# Substitutions in a minibinder against an Erysipelothrix thioesterase

The target is a thioesterase from Erysipelothrix sp.

Target sequence: MNKAPLHSEFSAKKTVTHKDLASVYGSGKADVFSTPAMISFMEGTCNDWFSQYLDEGYISVGAAIHIRHLRPTPEGMEVTCIAKYVGMEDNLHKFETRVYDETQLIGDGYQLRGVVHKQKFEHTTKEKLEHRDY

Starting binder sequence: MKSREEIDEIAERYFRKLRRAESPEEVAELLREFKREFEDEPGARVEVDALPDGVEIFVEAEIDGELYQVYVWVASSLDMREVKRLLEQ

Folding the sequences together gives this model.
Amino acid sequence: MNKAPLHSEFSAKKTVTHKDLASVYGSGKADVFSTPAMISFMEGTCNDWFSQYLDEGYISVGAAIHIRHLRPTPEGMEVTCIAKYVGMEDNLHKFETRVYDETQLIGDGYQLRGVVHKQKFEHTTKEKLEHRDY
Amino acid sequence: MKSREEIDEIAERYFRKLRRAESPEEVAELLREFKREFEDEPGARVEVDALPDGVEIFVEAEIDGELYQVYVWVASSLDMREVKRLLEQ
Repeated sequence: MNKAPLHSEFSAKKTVTHKDLASVYGSGKADVFSTPAMISFMEGTCNDWFSQYLDEGYISVGAAIHIRHLRPTPEGMEVTCIAKYVGMEDNLHKFETRVYDETQLIGDGYQLRGVVHKQKFEHTTKEKLEHRDY
Repeated sequence: MKSREEIDEIAERYFRKLRRAESPEEVAELLREFKREFEDEPGARVEVDALPDGVEIFVEAEIDGELYQVYVWVASSLDMREVKRLLEQ
């Protein structure tokens, strides 16, 4: 669970799709790569890399996010997330990310991820259905 | 008018405070304080919300003719329904 090499740098690429657009997601009216989709890409990049260091039955979950979205990107363009594992903060695993489109830096920031037992975490979460209000 | 750096510094300060908040009352007060940081910034759109599993802050401002956006989210085990109720007082 704790063998992730400190200061490792890793990356992922994807193409901005129709479903990623702010106008389709509902976060805005423009046909550009939405902030929610960029955050999802940043989280996915870190999650996919980090999972290889976790024991069977364990996953990481997002606990805190602080990011900037700096420039718009059109549908069809490739984006690259470059991420770095920078260690622990308050018992959470911290990752720094930068996202580029084909021309420039379009967003950056950091996230904190917690490691949890998957089945226990999902069970506790589902208990909200039995205590939800309305 | 606040610079990009000033917006980011404010967002980071409240991000850290929200992570350490110990009650719904404290969270609601921090969210109100955050909005007040921008009350004299007519070009800034500031949104705060209590979601079931955490709180979020969004700032959008036009700076030097370009849109600048900062997003903060913090997971919380505190009673977010109570936070939302307190924000509506």

All structures here are predicted, and every change in binding is a computational model's judgment of them rather than a measurement.

## D8R

The starting binder is the first parent, the design against which a substitution is judged. Its D8, in the first helix, only grazes target H66 and R68. Should the D8R design be considered a downgrade in predicted binding?

Yes, a large one. The design has no reliable bound pose, so its contacts cannot be read. A long, positive side chain beside target R68 may bring both repulsion and crowding.

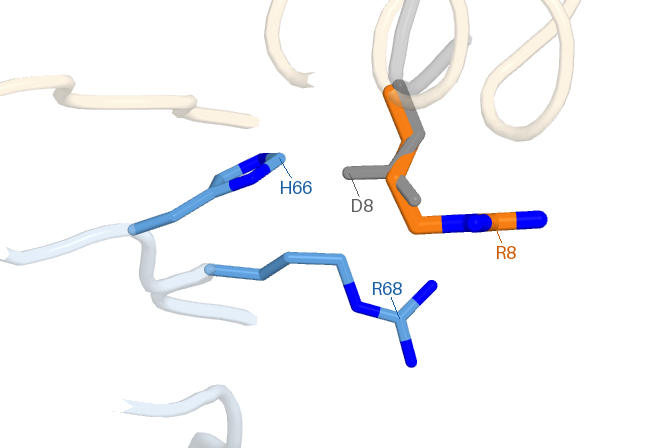
D8R laid onto the parent's pose near target H66 and R68, with the old side chain gray, the new one orange and target residues blue. In every panel, a dashed line is a polar contact in that particular model; some don't hold up in repeat predictions, and the text doesn't count them.

## R16I

Binder R16, in the first helix, forms a salt bridge with target E89 but also lies near the positive target K94. Would swapping the parent for the R16I design improve predicted binding?

No, it is a lateral change, and R16 stays. Isoleucine makes no lasting contact with the target. Losing an attraction and a repulsion together may leave the balance much as it was.

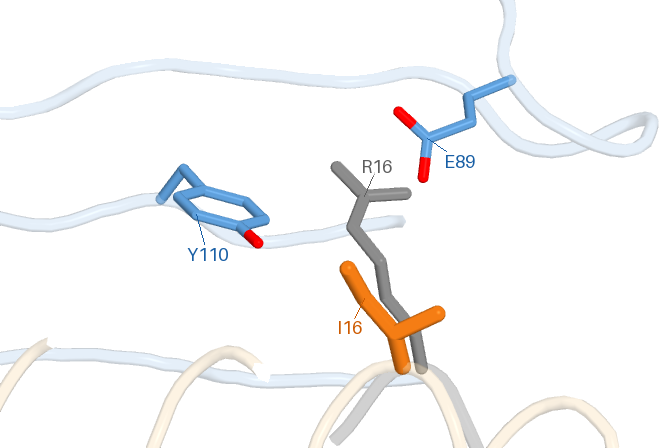
R16I with target E89 and Y110.

## E66A

Binder E66, on the third strand, makes a salt bridge with R71 in a target loop. How does the E66A design stack up against the parent in modelled binding?

It is roughly level, and the parent is kept. Alanine hardly reaches target R71, so the bridge appears to be worth little, as is common for charge pairs exposed to water.

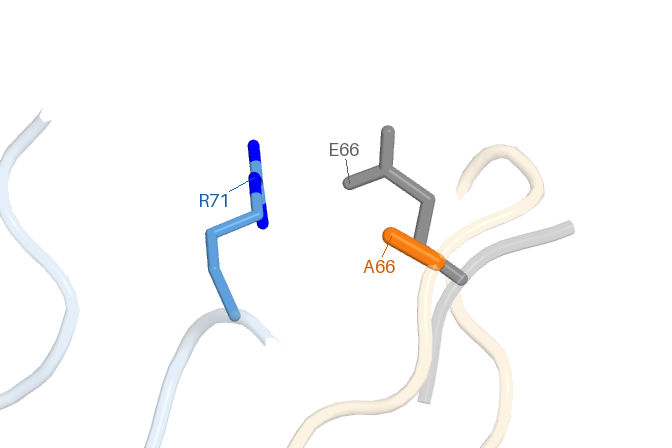
E66A with target R71.

## V70I

Binder V70, on the third strand, lightly brushes target H66, I67 and R68. True or false: with V70I, the binder is predicted to bind less well than the parent?

False; it is predicted to bind about as well, and valine stays. Isoleucine brushes the same residues just as lightly. Its extra methyl group seems to fit without finding anything useful to touch.

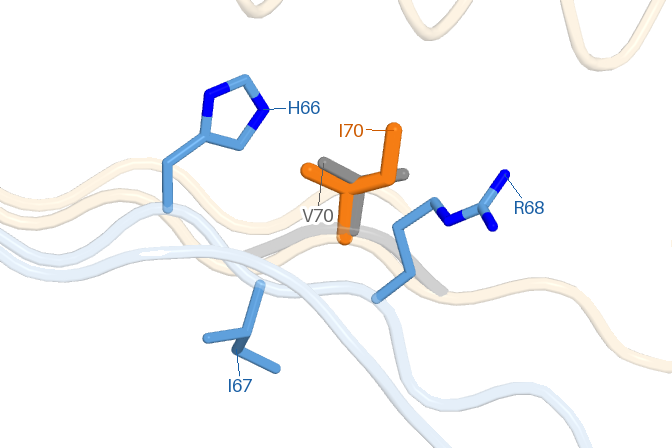
V70I with target H66, I67 and R68.

## Q69E

Binder Q69, on the third strand, hydrogen-bonds to target T35 and pairs backbone to backbone with target H69. Is it correct to say that the Q69E design outperforms the parent in predicted binding?

Correct, and it becomes the new parent. Glutamate keeps the same bonds, so the contacts alone do not explain the gain. Its carboxylate may be a better hydrogen-bond acceptor for target T35, or its charge may suit a stretch of target that carries R68 and R71.

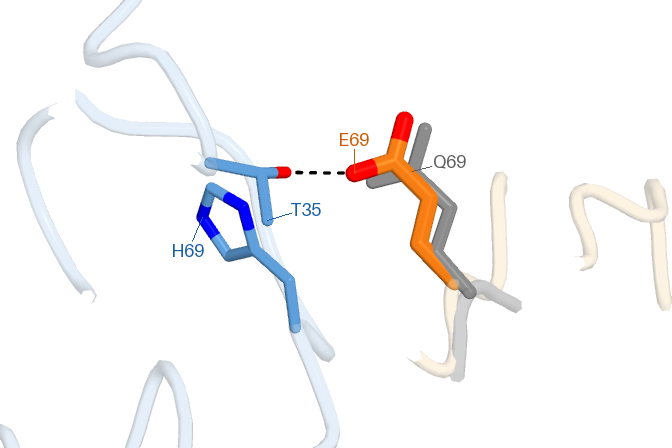
Q69E with target T35 and H69.

## A75K

Binder A75, further along the third strand, rests against target A63 and shares a backbone hydrogen bond with it. Should the A75K design count as a predicted downgrade from the parent, which now carries Q69E?

No, it is essentially a lateral move and is not carried forward. Lysine preserves both interactions, while binder F15 loses touch with target I65. The backbone probably does the main work here, leaving some freedom in the side chain.

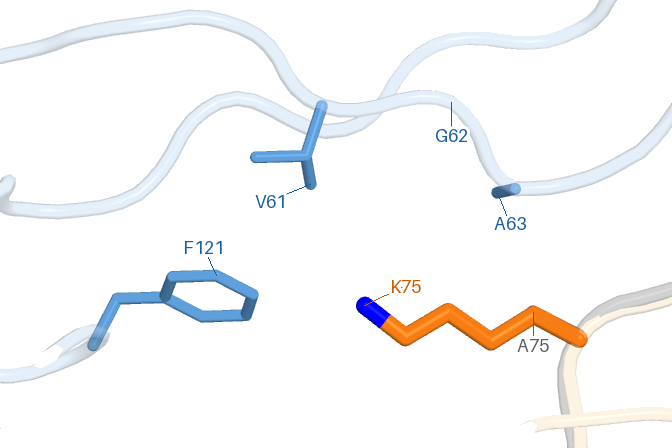
A75K with target V61, G62, A63 and F121.

## L67K

Binder L67, on the third strand, makes only glancing contact with target H69 and L70. Would exchanging the parent for the L67K design be expected to improve binding?

No, the prediction is about the same, so leucine stays. Lysine is equally remote from those residues. With so little engagement, the target seems indifferent to whether this side chain is hydrophobic or charged.

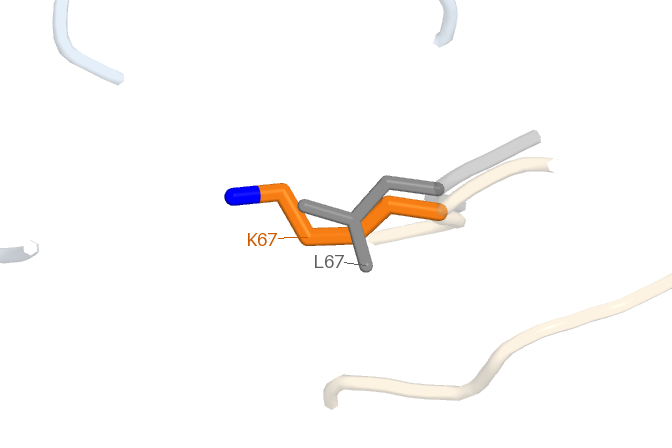
L67K, with no target residue close enough to be drawn.

## Y68F

Binder Y68, on the third strand, lies against target R68 and L70 and hydrogen-bonds to that arginine. Where does the Y68F design stand relative to the parent in computed binding?

It comes out ahead and becomes the parent. Phenylalanine gives up the hydrogen bond but still lies against both residues. Meanwhile binder D8 trades a salt bridge it has in the parent, with target R68, for a hydrogen bond to target H66. The ring seems to be what matters, and the hydroxyl may cost more to remove from water than its bond repays.

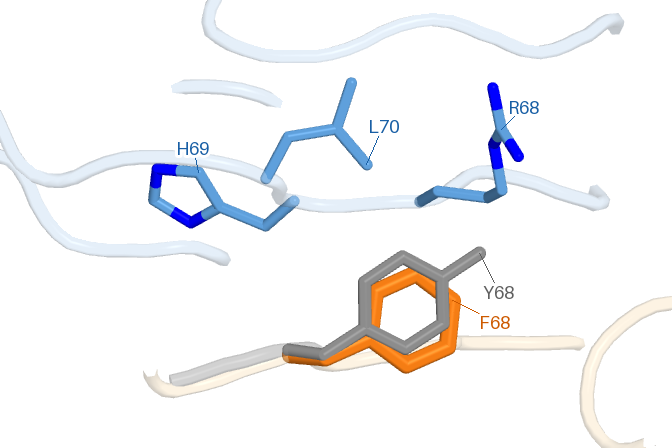
Y68F with target R68, H69 and L70.

## F15W

Binder F15, in the first helix, sits against target A64, I65, H66 and Y110. True or false: adding F15W to a parent bearing Q69E and Y68F weakens predicted binding?

True, and the substitution is dropped. Tryptophan keeps those contacts, reaches target L112 and hydrogen-bonds to the backbone of target I65. Elsewhere, binder R81 meets target Y134, but binder E12 no longer nestles against target Y110. The larger ring may crowd the junction of helix and target, showing that added contacts need not mean a better fit.

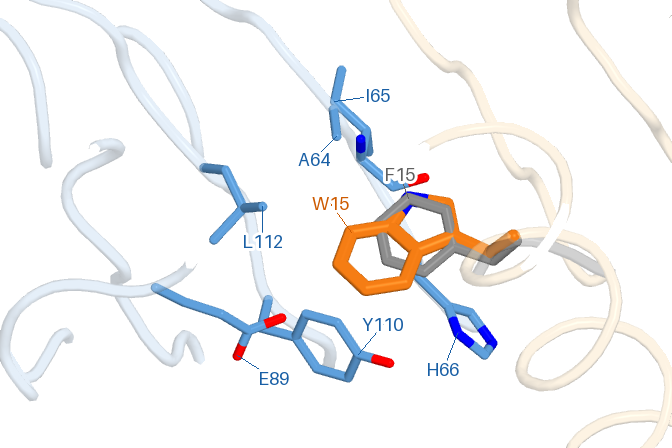
F15W with target A64, I65, H66, E89, Y110 and L112.

## V70Y

Binder V70 still only skims target H66, I67 and R68. Is it correct that the V70Y design outperforms the parent in modelled binding?

Incorrect; it underperforms by a wide margin and is set aside. Tyrosine presses against target R68, while binder D8 loses both its contact with that arginine and its hydrogen bond to target H66. Binder F15 also leaves target I65, and new contacts from binder R19 to target E89 and binder W73 to target G62 do not compensate. Since isoleucine is tolerated, the position probably has room for a small branched side chain but not an aromatic ring.

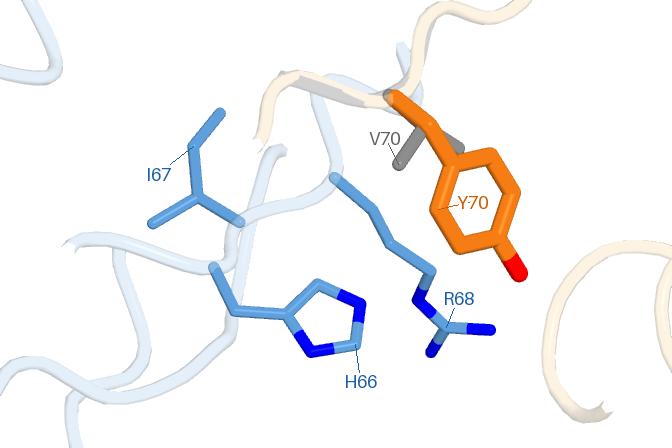
V70Y with target H66, I67 and R68.

## E12R

Binder E12, in the first helix, lies against target H66 and Y110 and hydrogen-bonds to both. Is the E12R design a step down from the parent in predicted binding?

Yes, a downgrade, so glutamate stays. Arginine touches target H66 but makes neither hydrogen bond, and binder R16 shifts away from target E89 and K94. The site seems to prefer a negatively charged acceptor to a long, positive donor.

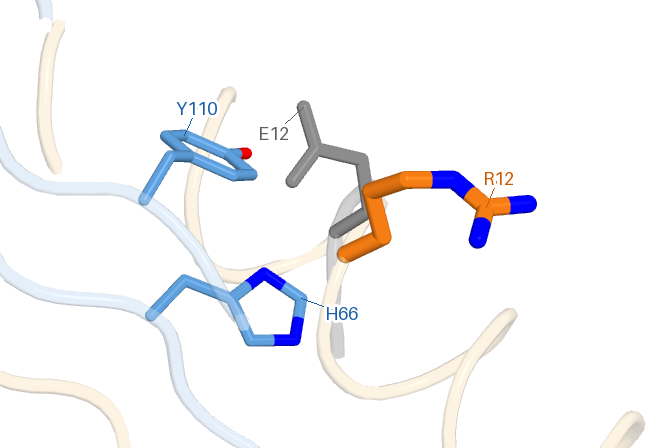
E12R with target H66 and Y110.

## E12Q

The E12Q substitution keeps the shape of the binder glutamate that bonds to target H66 and Y110 but removes its charge. Would taking this design over the parent improve computed binding?

No, it is a setback and is not kept. Glutamine retains the hydrogen bonds and the packing, yet binder F15 loses target I65, and binder R16 again parts from target E89 and K94. Both replacements of E12 therefore point to its charge, which may strengthen the bonds and help position R16 one helical turn away.

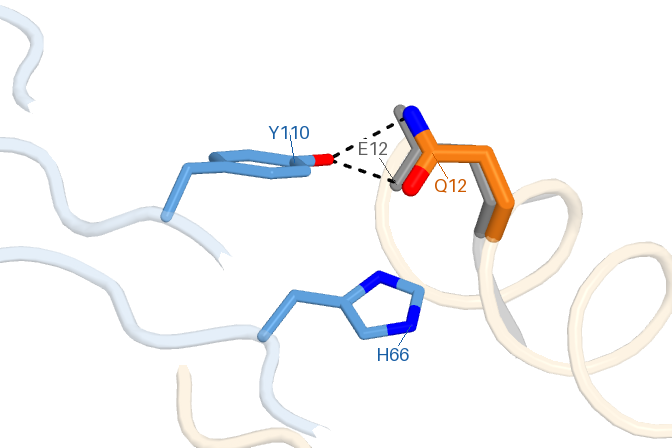
E12Q with target H66 and Y110.

## E66Q

In the current parent, binder E66 both leans on target R71 and forms a salt bridge with it. How does the E66Q design compare in predicted binding?

It is roughly level, leaving the parent unchanged. Glutamine still leans on the arginine, without the bridge. This agrees with E66A and suggests that the charge here is dispensable, although the same glutamate-to-glutamine change is costly at binder position 12.

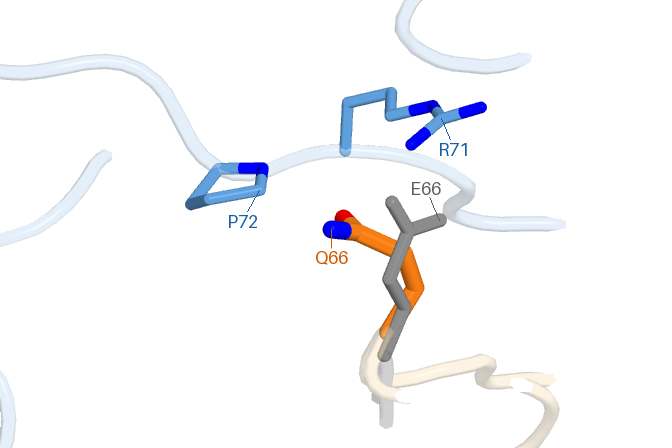
E66Q with target R71 and P72.

## W73T

Binder W73, on the third strand, covers target I65 and pairs with its backbone. True or false: with W73T, the binder is no longer expected to bind as well as the parent?

True; predicted binding is far weaker, and tryptophan stays. Threonine keeps the backbone pairing and adds a hydrogen bond to the backbone of target I65, but the packing is gone. A small polar group apparently cannot replace the broad nonpolar surface of the indole ring.

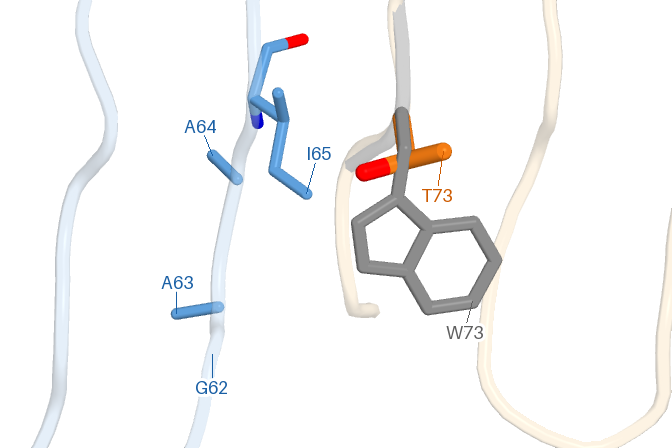
W73T with target G62, A63, A64 and I65.

## F68K

Binder F68 holds its ring against target R68 and L70. Would it be correct to say that the F68K design beats the parent in predicted binding?

Incorrect; it falls far behind and is discarded. No trustworthy pose emerges, so the explanation rests on chemistry. Tyrosine and phenylalanine both offer a flat face to the target's arginine and leucine, whereas lysine removes that face and probably repels the arginine.

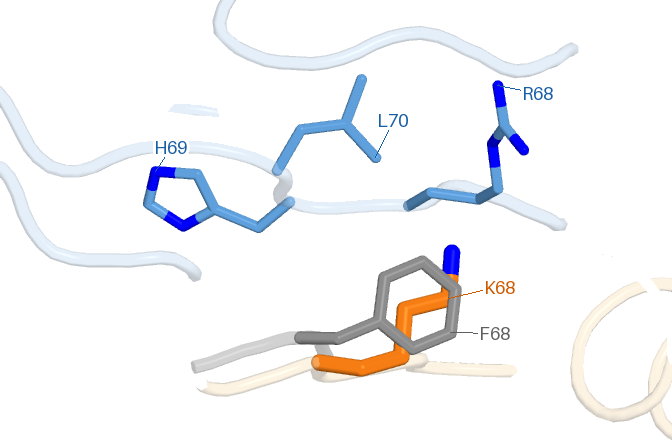
F68K laid onto the parent's pose, with target R68, H69 and L70.

## F15L

Binder F15 still spans target A64, I65, H66 and Y110 from the first helix. Should the F15L design be regarded as a predicted downgrade from the parent?

No, it is an upgrade and takes over as parent. Of those target residues, leucine sits firmly against only H66, while binder W73 gains contact with target G62. Together with F15W, this suggests that less bulk lets the interface settle more comfortably. Leucine also suits a helix well.

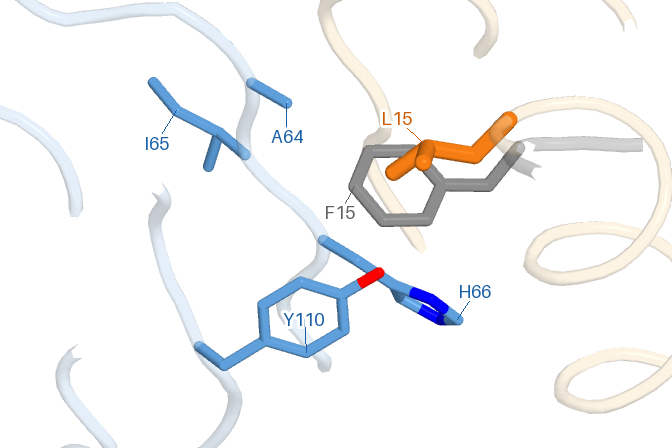
F15L with target A64, I65, H66 and Y110.

## L15P

Binder L15 now rests against target H66. Would swapping the parent for the L15P design improve modelled binding?

No, it is a setback, and leucine stays. Proline scarcely touches target H66 and Y110. Binder R16 and R20 gain salt bridges with target D90, and binder E66 leans on target R71, without making up the loss. Proline probably distorts the helix, having no backbone hydrogen to donate, and is too short to supply leucine's packing.

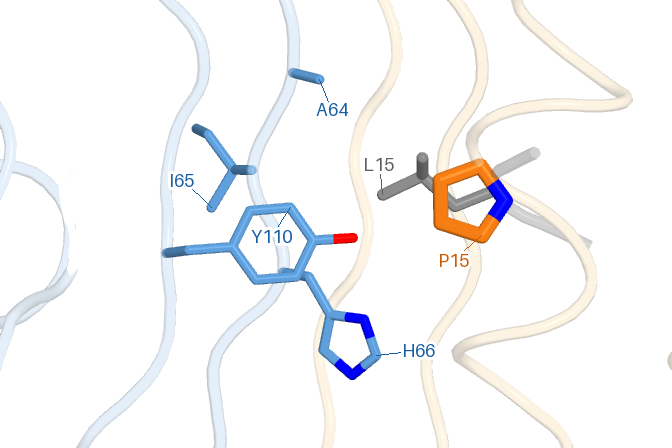
L15P with target A64, I65, H66 and Y110.

## The final design and what the target wants

The best design carries Q69E, Y68F and F15L. It is predicted to bind far better than the starting binder, with a confidently modelled interface.

Final binder sequence: MKSREEIDEIAERYLRKLRRAESPEEVAELLREFKREFEDEPGARVEVDALPDGVEIFVEAEIDGELFEVYVWVASSLDMREVKRLLEQ

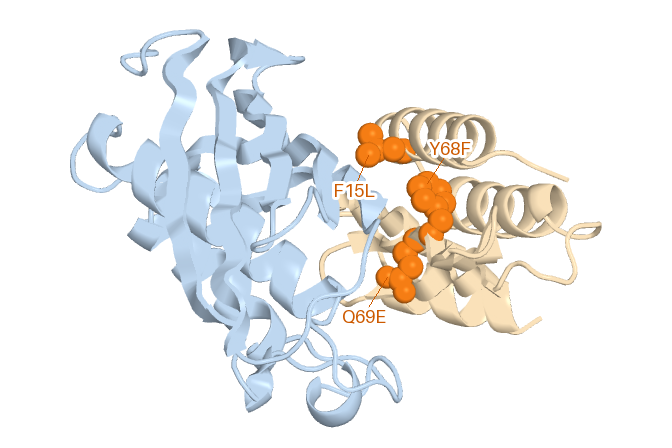
The whole final complex, with the target pale blue, the binder pale orange and the side chains that differ from the start as orange spheres.

The predictions favor a binder strand that pairs with the target's strand from A63 to H69, using the backbones of binder E69, Y71, W73 and A75. Along it, they favor a large aromatic residue at binder position 73 over target I65, phenylalanine at 68 against target R68 and L70, and glutamate at 69 beside target T35.

On the binder's first helix, they favor glutamate at 12 for target H66 and Y110, and a medium-sized hydrophobic residue such as leucine at 15. Binder Y71 also contacts target I39 and I67, and binder R19 forms salt bridges with target E89 and D90, but neither is varied, so their worth is untested. Binder positions 16, 66, 67 and 75 tolerate the substitutions tried.

The predictions disfavor positive charge at binder positions 8 and 68, near target R68, along with loss of the negative charge at 12, a small polar residue at 73, tyrosine at 70, and tryptophan or proline at 15.